# Minibinder mutations against prefoldin subunit 6

The target is probable prefoldin subunit 6 from Tylenchina.

Target sequence: MESLENLKSSFDQDVEKMRQLERDRTRCITNRKQLESQMTENRMVKEELDRLEEGAEVFKLIGPVLVKQELGEAKENVQKRIDYIQKEIERTELTLTEAAKNIEDHKESIEKTRNKLRQAIEKNAA

Starting binder: MSIEELLQRVVEKIKRRRGKDVTVEVYLIEDKDPSKDRVIIFIDDKNGYQPKRFRTREELEEFLRQ

A model of the two together, with the target as the first chain:
Amino acid sequence: MESLENLKSSFDQDVEKMRQLERDRTRCITNRKQLESQMTENRMVKEELDRLEEGAEVFKLIGPVLVKQELGEAKENVQKRIDYIQKEIERTELTLTEAAKNIEDHKESIEKTRNKLRQAIEKNAA
Amino acid sequence: MSIEELLQRVVEKIKRRRGKDVTVEVYLIEDKDPSKDRVIIFIDDKNGYQPKRFRTREELEEFLRQ
């Protein structure tokens, strides 16, 4: 049989775990927003490259020197970044779904612990 | 100051602010009209892939002054 002190400690632990789960979810949401912003910026760069006229030339800075690059190579590099960011967004969506599930699963535990503590307090009242 | 020197200073400033684990790639896009030249800088660090776009030499110089 659990003492009042044990029930309070268990409830405090459940509350702290809920706070951690919510921080984890917030971190995932923030990370997704950052990835979406990166995706937007990289897609804008890709669109700029796609609109370049055939006479435009691209150079890459290598050390102190600008070296001519094929436009197709520059486009491919941006597309690789876009593809990578897309995969990261997909991973973040899965992590966010799991974080939301962990919060939902823990709500049942915290309610049970809260009710046990409340009942114990009521029984011990004079 | 040449465009090469200007770009090198911009790269050095970015590396100084972001730290040693940063990759910086700089592209210059030359148009038939030199006033439409632009610069795209890709910064790859712990925060991910973040391009910076500069549409004029003045924008590069302003970045150095910040």

None of these binders has been made or assayed, so every structure and binding effect here is a computed prediction.

## Round 1: p.Glu4Lys + p.Glu30Asn

Binder Glu4, in the helix, rests on target Leu66. Binder Glu30, in the first strand, touches target Phe59 and pairs its backbone with target Glu57, bringing like charges close.

With lysine and asparagine in their places, predicted affinity is essentially unchanged, and the starting design remains the baseline. Asn30 keeps the backbone pairing, but the binder's contacts with target Phe59 and Leu66 thin out. Relief of charge repulsion may offset the lost packing.

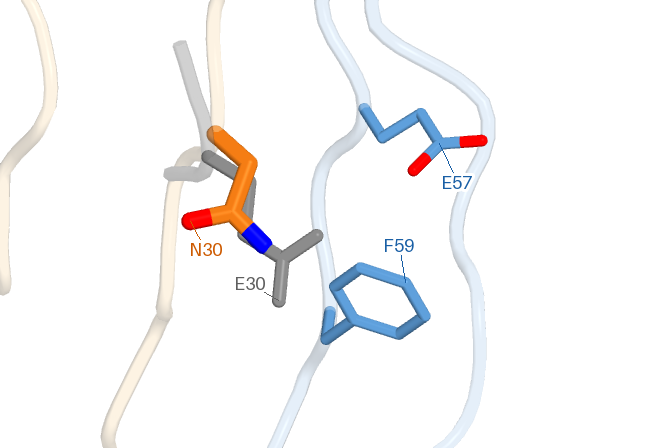
Binder p.Glu30Asn, with the old side chain in gray, the new one in orange, and target Glu57 and Phe59 in blue. Each close-up shows one of several predicted models, with close polar atoms joined by dashes; the description keeps to bonds found in a majority of the models.

## Round 2: p.Glu4Met + p.Glu30Val + p.Phe42Lys

The same glutamates become hydrophobic, while lysine replaces binder Phe42, a second-strand residue lying against target Val45, Val78 and Arg81.

The combination is predicted to weaken binding greatly, and the binder cannot be placed reliably on the target. With no contacts to inspect, Lys42 is only a suspect: it would bring a positive charge to a greasy patch beside an arginine.

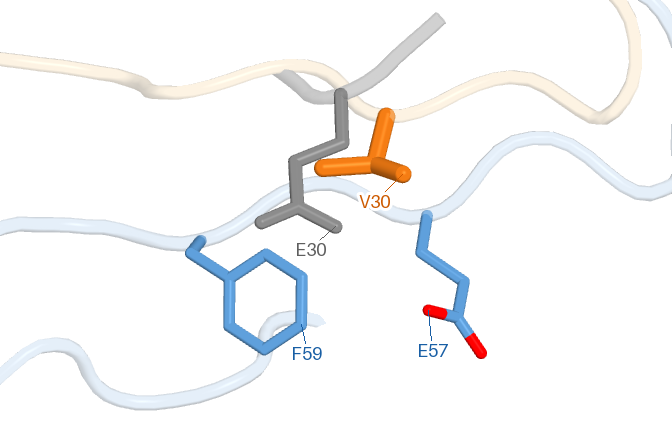
Binder p.Glu30Val with target Glu57 and Phe59.

## Round 3: p.Glu4Trp + p.Glu25Asp + p.Glu30Ala

Binder Glu4 and Glu30 become tryptophan and alanine. First-strand Glu25, which touches target Lys60 and forms a salt bridge with target Arg81, shortens to aspartate.

Predicted affinity decreases. Binder Asp25 and Ala30 preserve their predecessors' favorable contacts, whereas Trp4 turns to target Pro64, and binder Leu7 leaves target Leu66. The bulky indole may be unseating the helix.

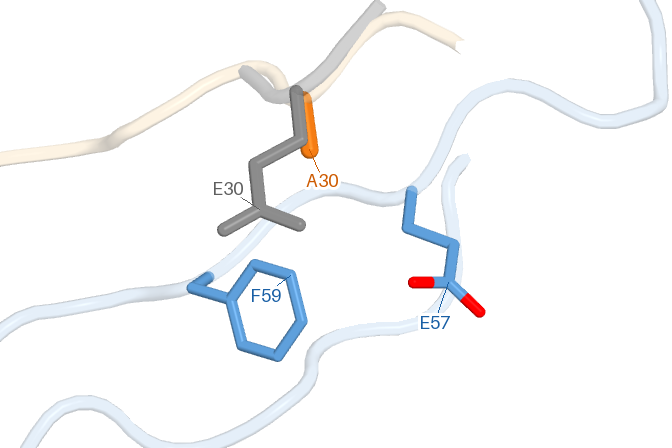
Binder p.Glu30Ala beside target Glu57 and Phe59.

## Round 4: p.Ile29Val + p.Pro51Thr

Valine replaces binder Ile29, which meets target Leu52 from the first strand. Threonine replaces binder Pro51, a loop residue against target Glu41, Asn42 and Val45.

Binding is predicted to stay about the same, so neither mutation is kept. Binder Val29 still reaches target Leu52, while Thr51 touches target Val45 and hydrogen-bonds to target Glu41 and Asn42. Both compact replacements seem to fill the old roles.

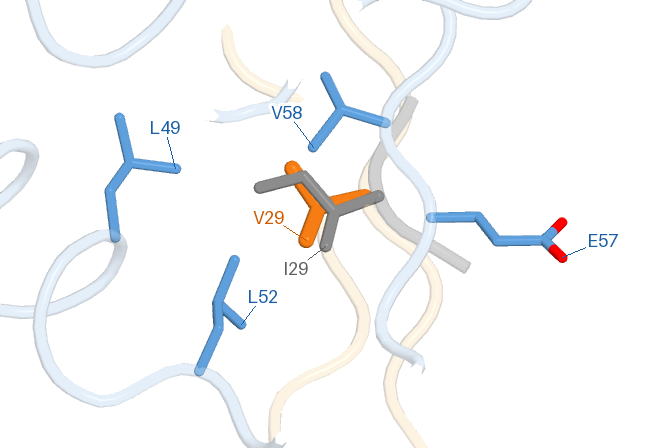
Binder p.Ile29Val among target Leu49, Leu52, Glu57 and Val58.

## Round 5: p.Lys32Pro + p.Phe42Leu

Binder Lys32, a loop residue with no lasting target contact, becomes proline. Binder Phe42, over target Val45, Val78 and Arg81, becomes leucine.

The pair is predicted to strengthen binding and becomes the baseline. Binder Pro32 lies against target Gly55 and Ala56, and Leu42 retains target Val78 and Arg81. Binder Glu25, Tyr27 and Ile40 gain contacts with target Asn77, Ala74 and Leu49, respectively. Proline may stiffen the loop and the smaller leucine may let the sheet settle closer, but their contributions cannot be separated.

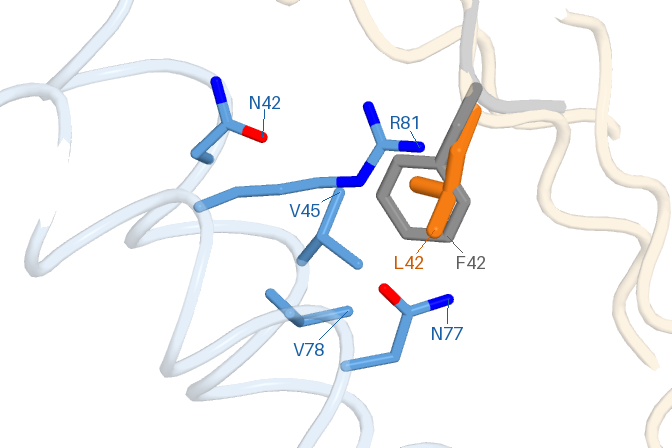
Binder p.Phe42Leu with target Asn42, Val45, Asn77, Val78 and Arg81.

## Round 6: p.Asp31Arg + p.Pro51Arg

Arginine replaces binder loop residues Asp31, which only grazes target Leu52, Glu53 and Ala56, and Pro51, which sits against target Glu41, Asn42 and Val45.

Predicted affinity decreases sharply. Yet binder Arg31 and Arg51 form salt bridges with target Glu53 and Glu41, respectively. Meanwhile, the binder's first strand loses contacts with target Val58, Ala74 and Asn77. Accommodating a long side chain in place of proline may cost more than the charge pairs return.

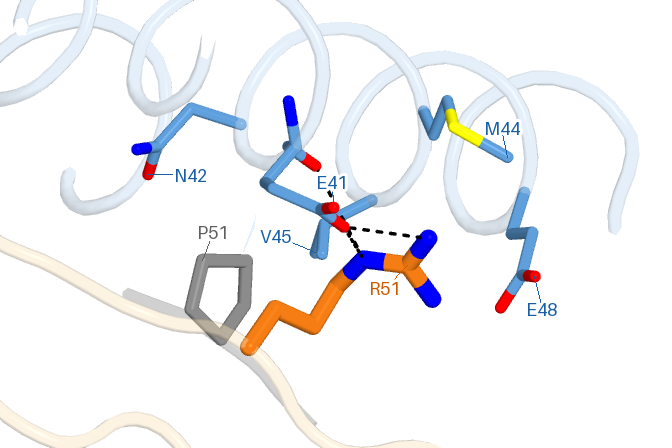
Binder p.Pro51Arg with target Glu41, Asn42, Met44, Val45 and Glu48.

## Round 7: p.Glu30Arg + p.Phe54Ile

Binder Glu30, beside target Glu57 and Phe59, reverses its charge. Binder Phe54, a third-strand residue without a consistent target partner, becomes isoleucine.

Together they are predicted to weaken binding. Arg30 keeps the backbone pairing and Ile54 reaches target Glu48, but binder Glu25 loses its salt bridge to target Arg81, and binder Tyr49 and Pro51 give up contacts with target Asn42 and Val45. These indirect losses may outweigh the gains.

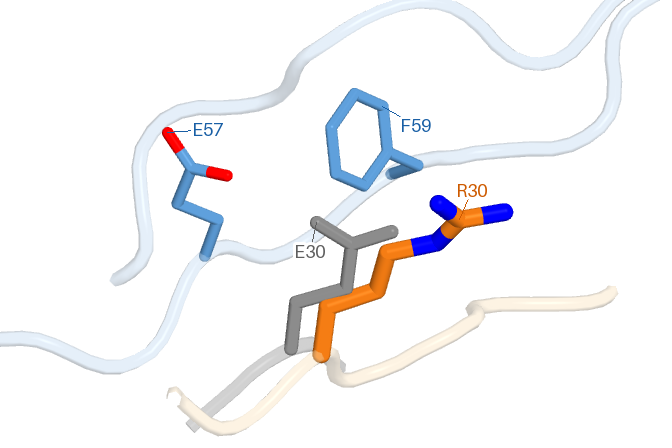
Binder p.Glu30Arg next to target Glu57 and Phe59.

## Round 8: p.Leu7Tyr + p.Gln8Pro + p.Tyr27Thr

In the binder's helix, Leu7 and Gln8 touch target Leu66 and Pro64, respectively. First-strand Tyr27 spans target Val58, Lys60 and Ala74 and hydrogen-bonds to target Asn77.

Substituting tyrosine, proline and threonine brings a large decrease in predicted affinity. The binder shifts, with Tyr7 and Thr27 making only glancing contact and Pro8 none that persists. Proline may distort the helix, although the other changes could contribute.

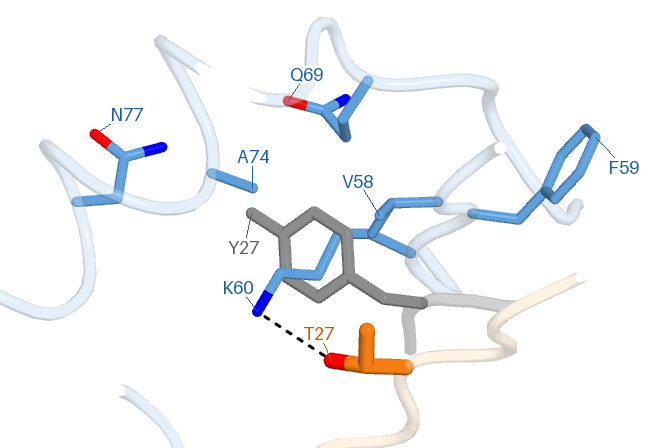
Binder p.Tyr27Thr with target Val58, Phe59, Lys60, Gln69, Ala74 and Asn77.

## Round 9: p.Glu25Tyr + p.Asp44Ser + p.Pro51Leu

Tyrosine replaces binder Glu25, the polar partner of target Lys60, Asn77 and Arg81. Second-strand Asp44, which skims target Arg81, becomes serine, and binder Pro51, against target Glu41, Asn42 and Val45, becomes leucine.

This set is predicted to weaken binding substantially. The binder adopts a different position, with Tyr25 and Ser44 hydrogen-bonding to target Glu41 and Leu51 touching target Met44. Lost charge pairing and extra bulk in the loop plausibly dislodge it.

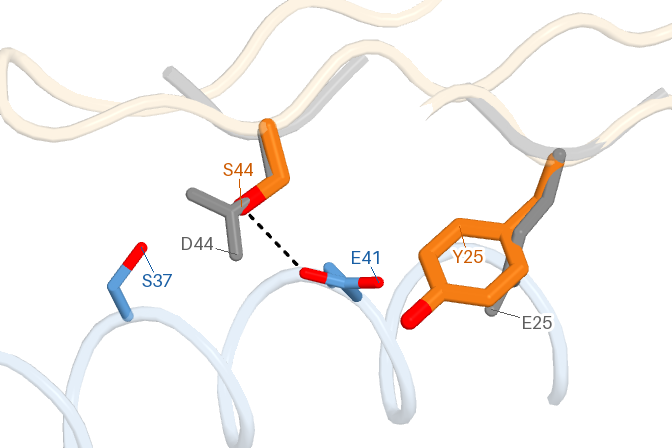
Binder p.Glu25Tyr + p.Asp44Ser near target Ser37 and Glu41, with the old binder overlaid on the new pose.

## Round 10: p.Leu28Trp + p.Leu42Arg + p.Arg53Glu

Binder Leu28 pairs its backbone with target Phe59 and touches target Leu66, while Leu42 covers target Val78 and Arg81. Third-strand Arg53 forms salt bridges with target Glu41 and Glu48.

With tryptophan, arginine and glutamate installed, predicted affinity decreases steeply. Binder Trp28 preserves the pairing, but Arg42 now sits near target Arg81, and the binder's new Glu53 near target Glu48. Repulsion between like charges is the likeliest cause.

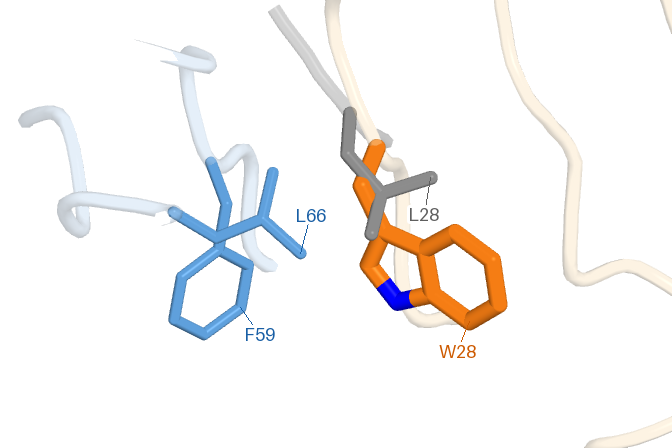
Binder p.Leu28Trp with target Phe59 and Leu66.

## Round 11: p.Val11Leu + p.Glu30Pro + p.Leu42Val

Binder Val11, a helix residue brushing target Leu61, grows to leucine. Binder Glu30, paired with target Glu57, becomes proline, and Leu42, on target Val78 and Arg81, shrinks to valine.

The mutations are predicted to weaken binding severely. Binder Pro30 has no amide hydrogen to donate, and the backbone bond to target Glu57 disappears. Binder Val42 falls short of target Val78. Either loss could explain the result.

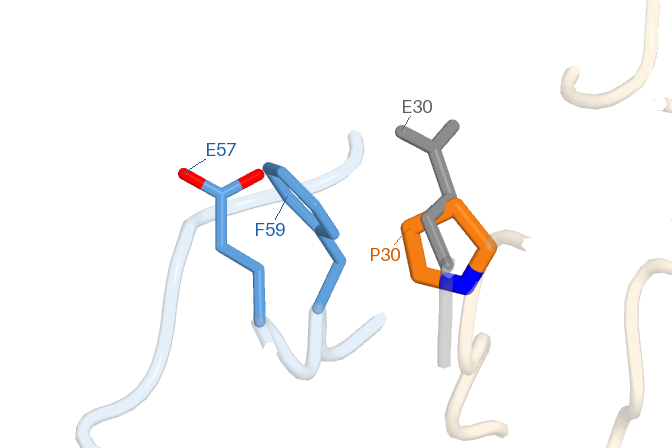
Binder p.Glu30Pro with target Glu57 and Phe59.

## Round 12: p.Glu30Arg + p.Lys36Arg

Arginine again replaces binder Glu30 beside target Glu57 and Phe59. It also replaces binder Lys36, a loop residue with no regular target contact.

Predicted affinity holds about level, and the baseline stays. Binder Arg30 maintains the backbone pairing, and Arg36 forms a salt bridge with target Glu53, perhaps too exposed to water to add much. By comparison, p.Phe54Ile looks the likelier source of the loss in round 7.

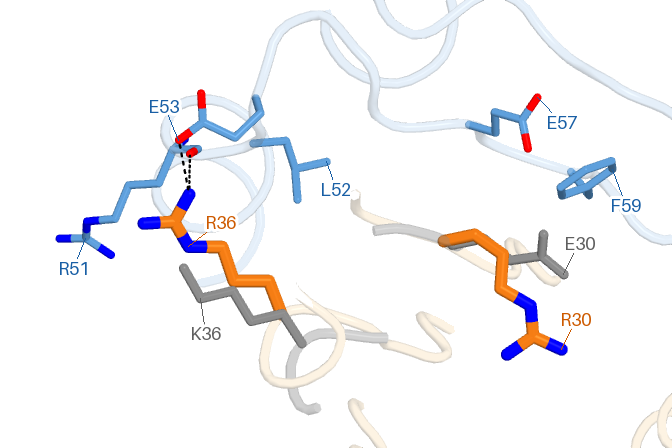
Binder p.Glu30Arg + p.Lys36Arg with target Arg51, Leu52, Glu53, Glu57 and Phe59.

## Round 13: p.Asp31Arg + p.Lys52Ala + p.Phe54Ile

Binder Asp31, at the fringe of target Leu52, Glu53 and Ala56, becomes arginine. In the binder's third strand, Lys52 and Phe54, neither in steady contact with the target, become alanine and isoleucine.

Predicted affinity increases, and all three mutations enter the baseline. Binder Arg31 forms salt bridges with target Glu48 and Glu53. Ala52 nestles against target Glu41 and Asn42, with a hydrogen bond from its backbone to the former, and Ile54 meets target Val45 and Glu48. The salt bridges from binder Glu25 to target Arg81 and from binder Arg38 to target Glu48 are lost.

Both p.Asp31Arg and p.Phe54Ile appear earlier in combinations predicted to weaken binding, so context seems to matter. The small alanine may let the third strand lie closer, but no variant isolates it.

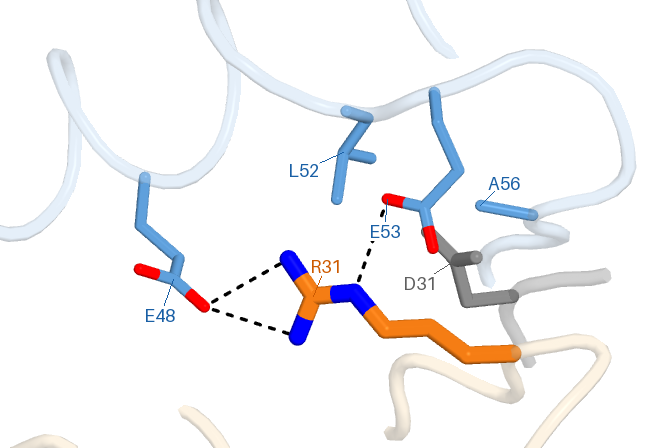
Binder p.Asp31Arg with target Glu48, Leu52, Glu53 and Ala56.

## Round 14: p.Leu42Gln + p.Arg53Phe + p.Ile54Asn

Polar amides replace binder Leu42, now resting on target Arg81, and Ile54, on target Val45 and Glu48. Phenylalanine replaces binder Arg53, the salt-bridge partner of target Glu41.

These changes are predicted to weaken binding. Binder Gln42 still touches target Arg81, but Phe53 and Asn54 hardly engage the target. Lost hydrophobic packing is a plausible cause, possibly compounded by the missing charge pair.

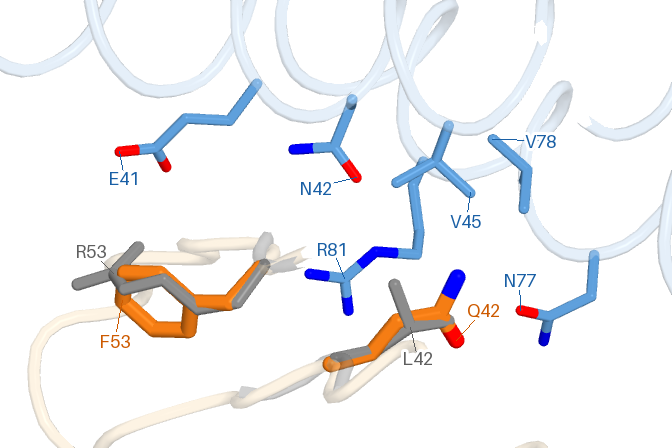
Binder p.Leu42Gln + p.Arg53Phe with target Glu41, Asn42, Val45, Asn77, Val78 and Arg81.

## Round 15: p.Leu28Ile + p.Glu30Tyr + p.Tyr49Asn

Binder Leu28 and Glu30, paired with target Phe59 and Glu57, become isoleucine and tyrosine. Binder loop residue Tyr49, which contacts target Asn31, Gln34 and Gln38, becomes asparagine.

No clear change in binding is predicted, and the baseline stands. Both strand residues retain their backbone bonds, and binder Asn49 hydrogen-bonds to target Gln38. A smaller polar residue apparently suffices against this polar stretch of helix.

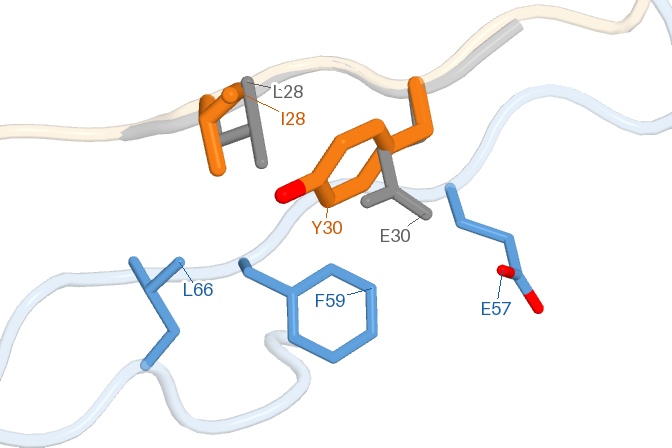
Binder p.Leu28Ile + p.Glu30Tyr with target Glu57, Phe59 and Leu66.

## Round 16: p.Glu25Asp + p.Leu42Met

Binder Glu25, now bonded to target Lys60 and Asn77, shortens to aspartate. Binder Leu42, on target Arg81, becomes methionine.

Predicted affinity is much the same, and neither change is carried forward. Binder Asp25 scarcely reaches the old partners and Arg53 loses its salt bridge, but Met42 touches both target Val78 and Arg81. The flexible hydrophobic chain may compensate, or those polar contacts may matter little.

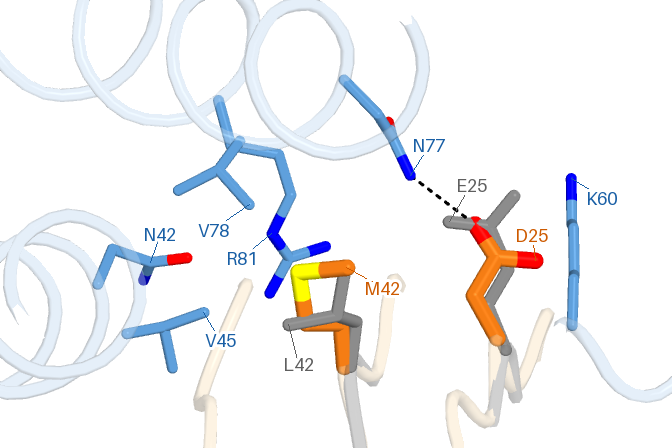
Binder p.Glu25Asp + p.Leu42Met with target Lys60, Asn77, Val78 and Arg81.

## Round 17: p.Ile3Ala + p.Arg53Tyr + p.Ile54Leu

Binder Ile3, a helix residue just reaching target Leu66, becomes alanine. Tyrosine replaces binder Arg53, bridged to target Glu41, and leucine replaces Ile54, on target Val45 and Glu48.

The predicted effect on binding is neutral, leaving the baseline in place. Binder Ala3 and Tyr53 make only faint contact, while Leu54 stays against target Glu48. The salt bridge thus seems dispensable, which points to the polar substitutions as the problem in round 14.

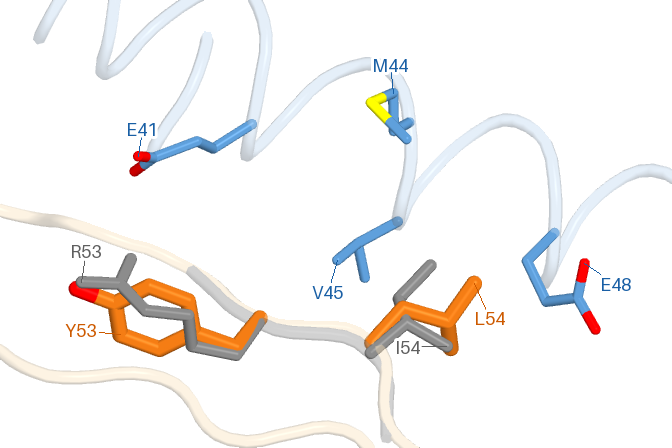
Binder p.Arg53Tyr + p.Ile54Leu with target Glu41, Met44, Val45 and Glu48.

## Round 18: p.Tyr27Asn + p.Glu30Ser + p.Pro32Leu

Binder Tyr27 contacts target Val58, Lys60, Gln69, Ala74 and Asn77. Binder Glu30 pairs with target Glu57, and Pro32 leans on target Gly55.

Changing them to asparagine, serine and leucine leaves predicted affinity roughly unchanged, so the baseline is retained. Binder Asn27 holds only target Val58, Ser30 keeps the pairing, and Leu32 skims the target loop. The contacts do not explain why losing so much packing costs so little.

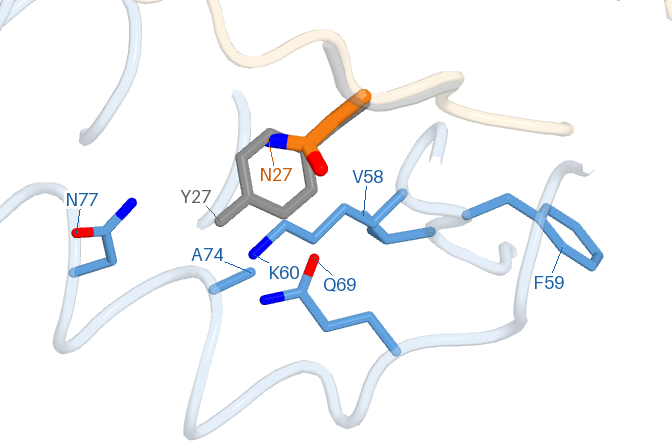
Binder p.Tyr27Asn with target Val58, Phe59, Lys60, Gln69, Ala74 and Asn77.

## Round 19: p.Gln8Glu + p.Val11Ala + p.Glu30Phe

Binder Gln8, hydrogen-bonded to the backbone of target Pro64, becomes glutamate, and Val11, brushing target Leu61, becomes alanine. Phenylalanine replaces binder Glu30 beside target Glu57 and Phe59.

Binding is predicted to be comparable, and the mutations are not adopted. Binder Glu8 touches target Pro64 without the hydrogen bond, Ala11 drops out of contact, and Phe30 preserves the pairing. The lost contacts are probably peripheral.

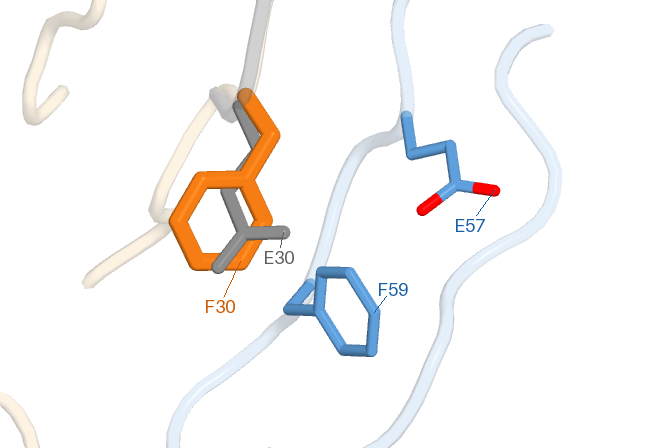
Binder p.Glu30Phe with target Glu57 and Phe59.

## Final design: p.Asp31Arg + p.Lys32Pro + p.Phe42Leu + p.Lys52Ala + p.Phe54Ile

The best design combines the mutations of rounds 5 and 13. Its predicted affinity is far higher than that of the starting binder, and its interface is modelled with confidence.

Final binder: MSIEELLQRVVEKIKRRRGKDVTVEVYLIERPDPSKDRVIILIDDKNGYQPARIRTREELEEFLRQ

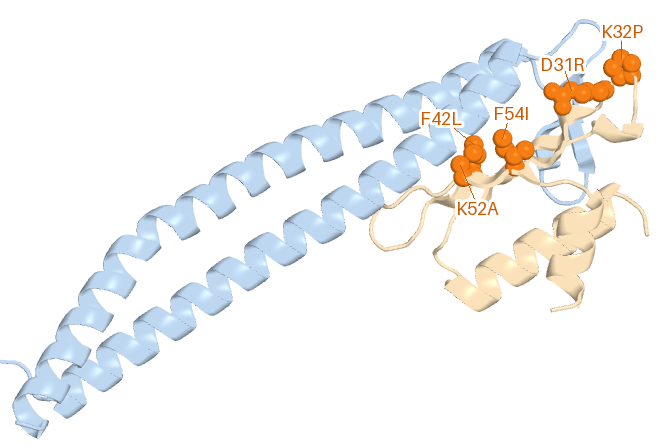
The final complex, with the target in pale blue, the binder in pale orange, and side chains that differ from the start as orange spheres.

## What this target wants from a binder

The predictions favor a binder that extends the target's sheet, with binder Val26, Leu28 and Glu30 bonding backbone to backbone with target Leu61, Phe59 and Glu57. Binder position 30 accepts small, aromatic or charged side chains, but proline breaks the pairing. Alongside, binder helix residues Glu4, Leu7 and Gln8 cover target Pro64 and Leu66.

Against the target's helices, the favored designs have hydrophobic side chains at binder positions 40, 42 and 54: leucine or methionine at 42, and isoleucine or leucine at 54 in company with alanine at 52. The binder's backbone at 43 and 50 to 52 supplies hydrogen bonds to target Gln38, Glu41, Asn42 and Arg81. Binder Arg31 complements target Glu48 and Glu53, while binder positions 27, 32, 49 and 53 tolerate some variety.

The predictions disfavor charged or polar residues at binder position 42, long side chains at 51, an acid at 53, a polar residue at 54, and proline within the helix or pairing strand. Because every round changes several residues together, each of these preferences remains an inference.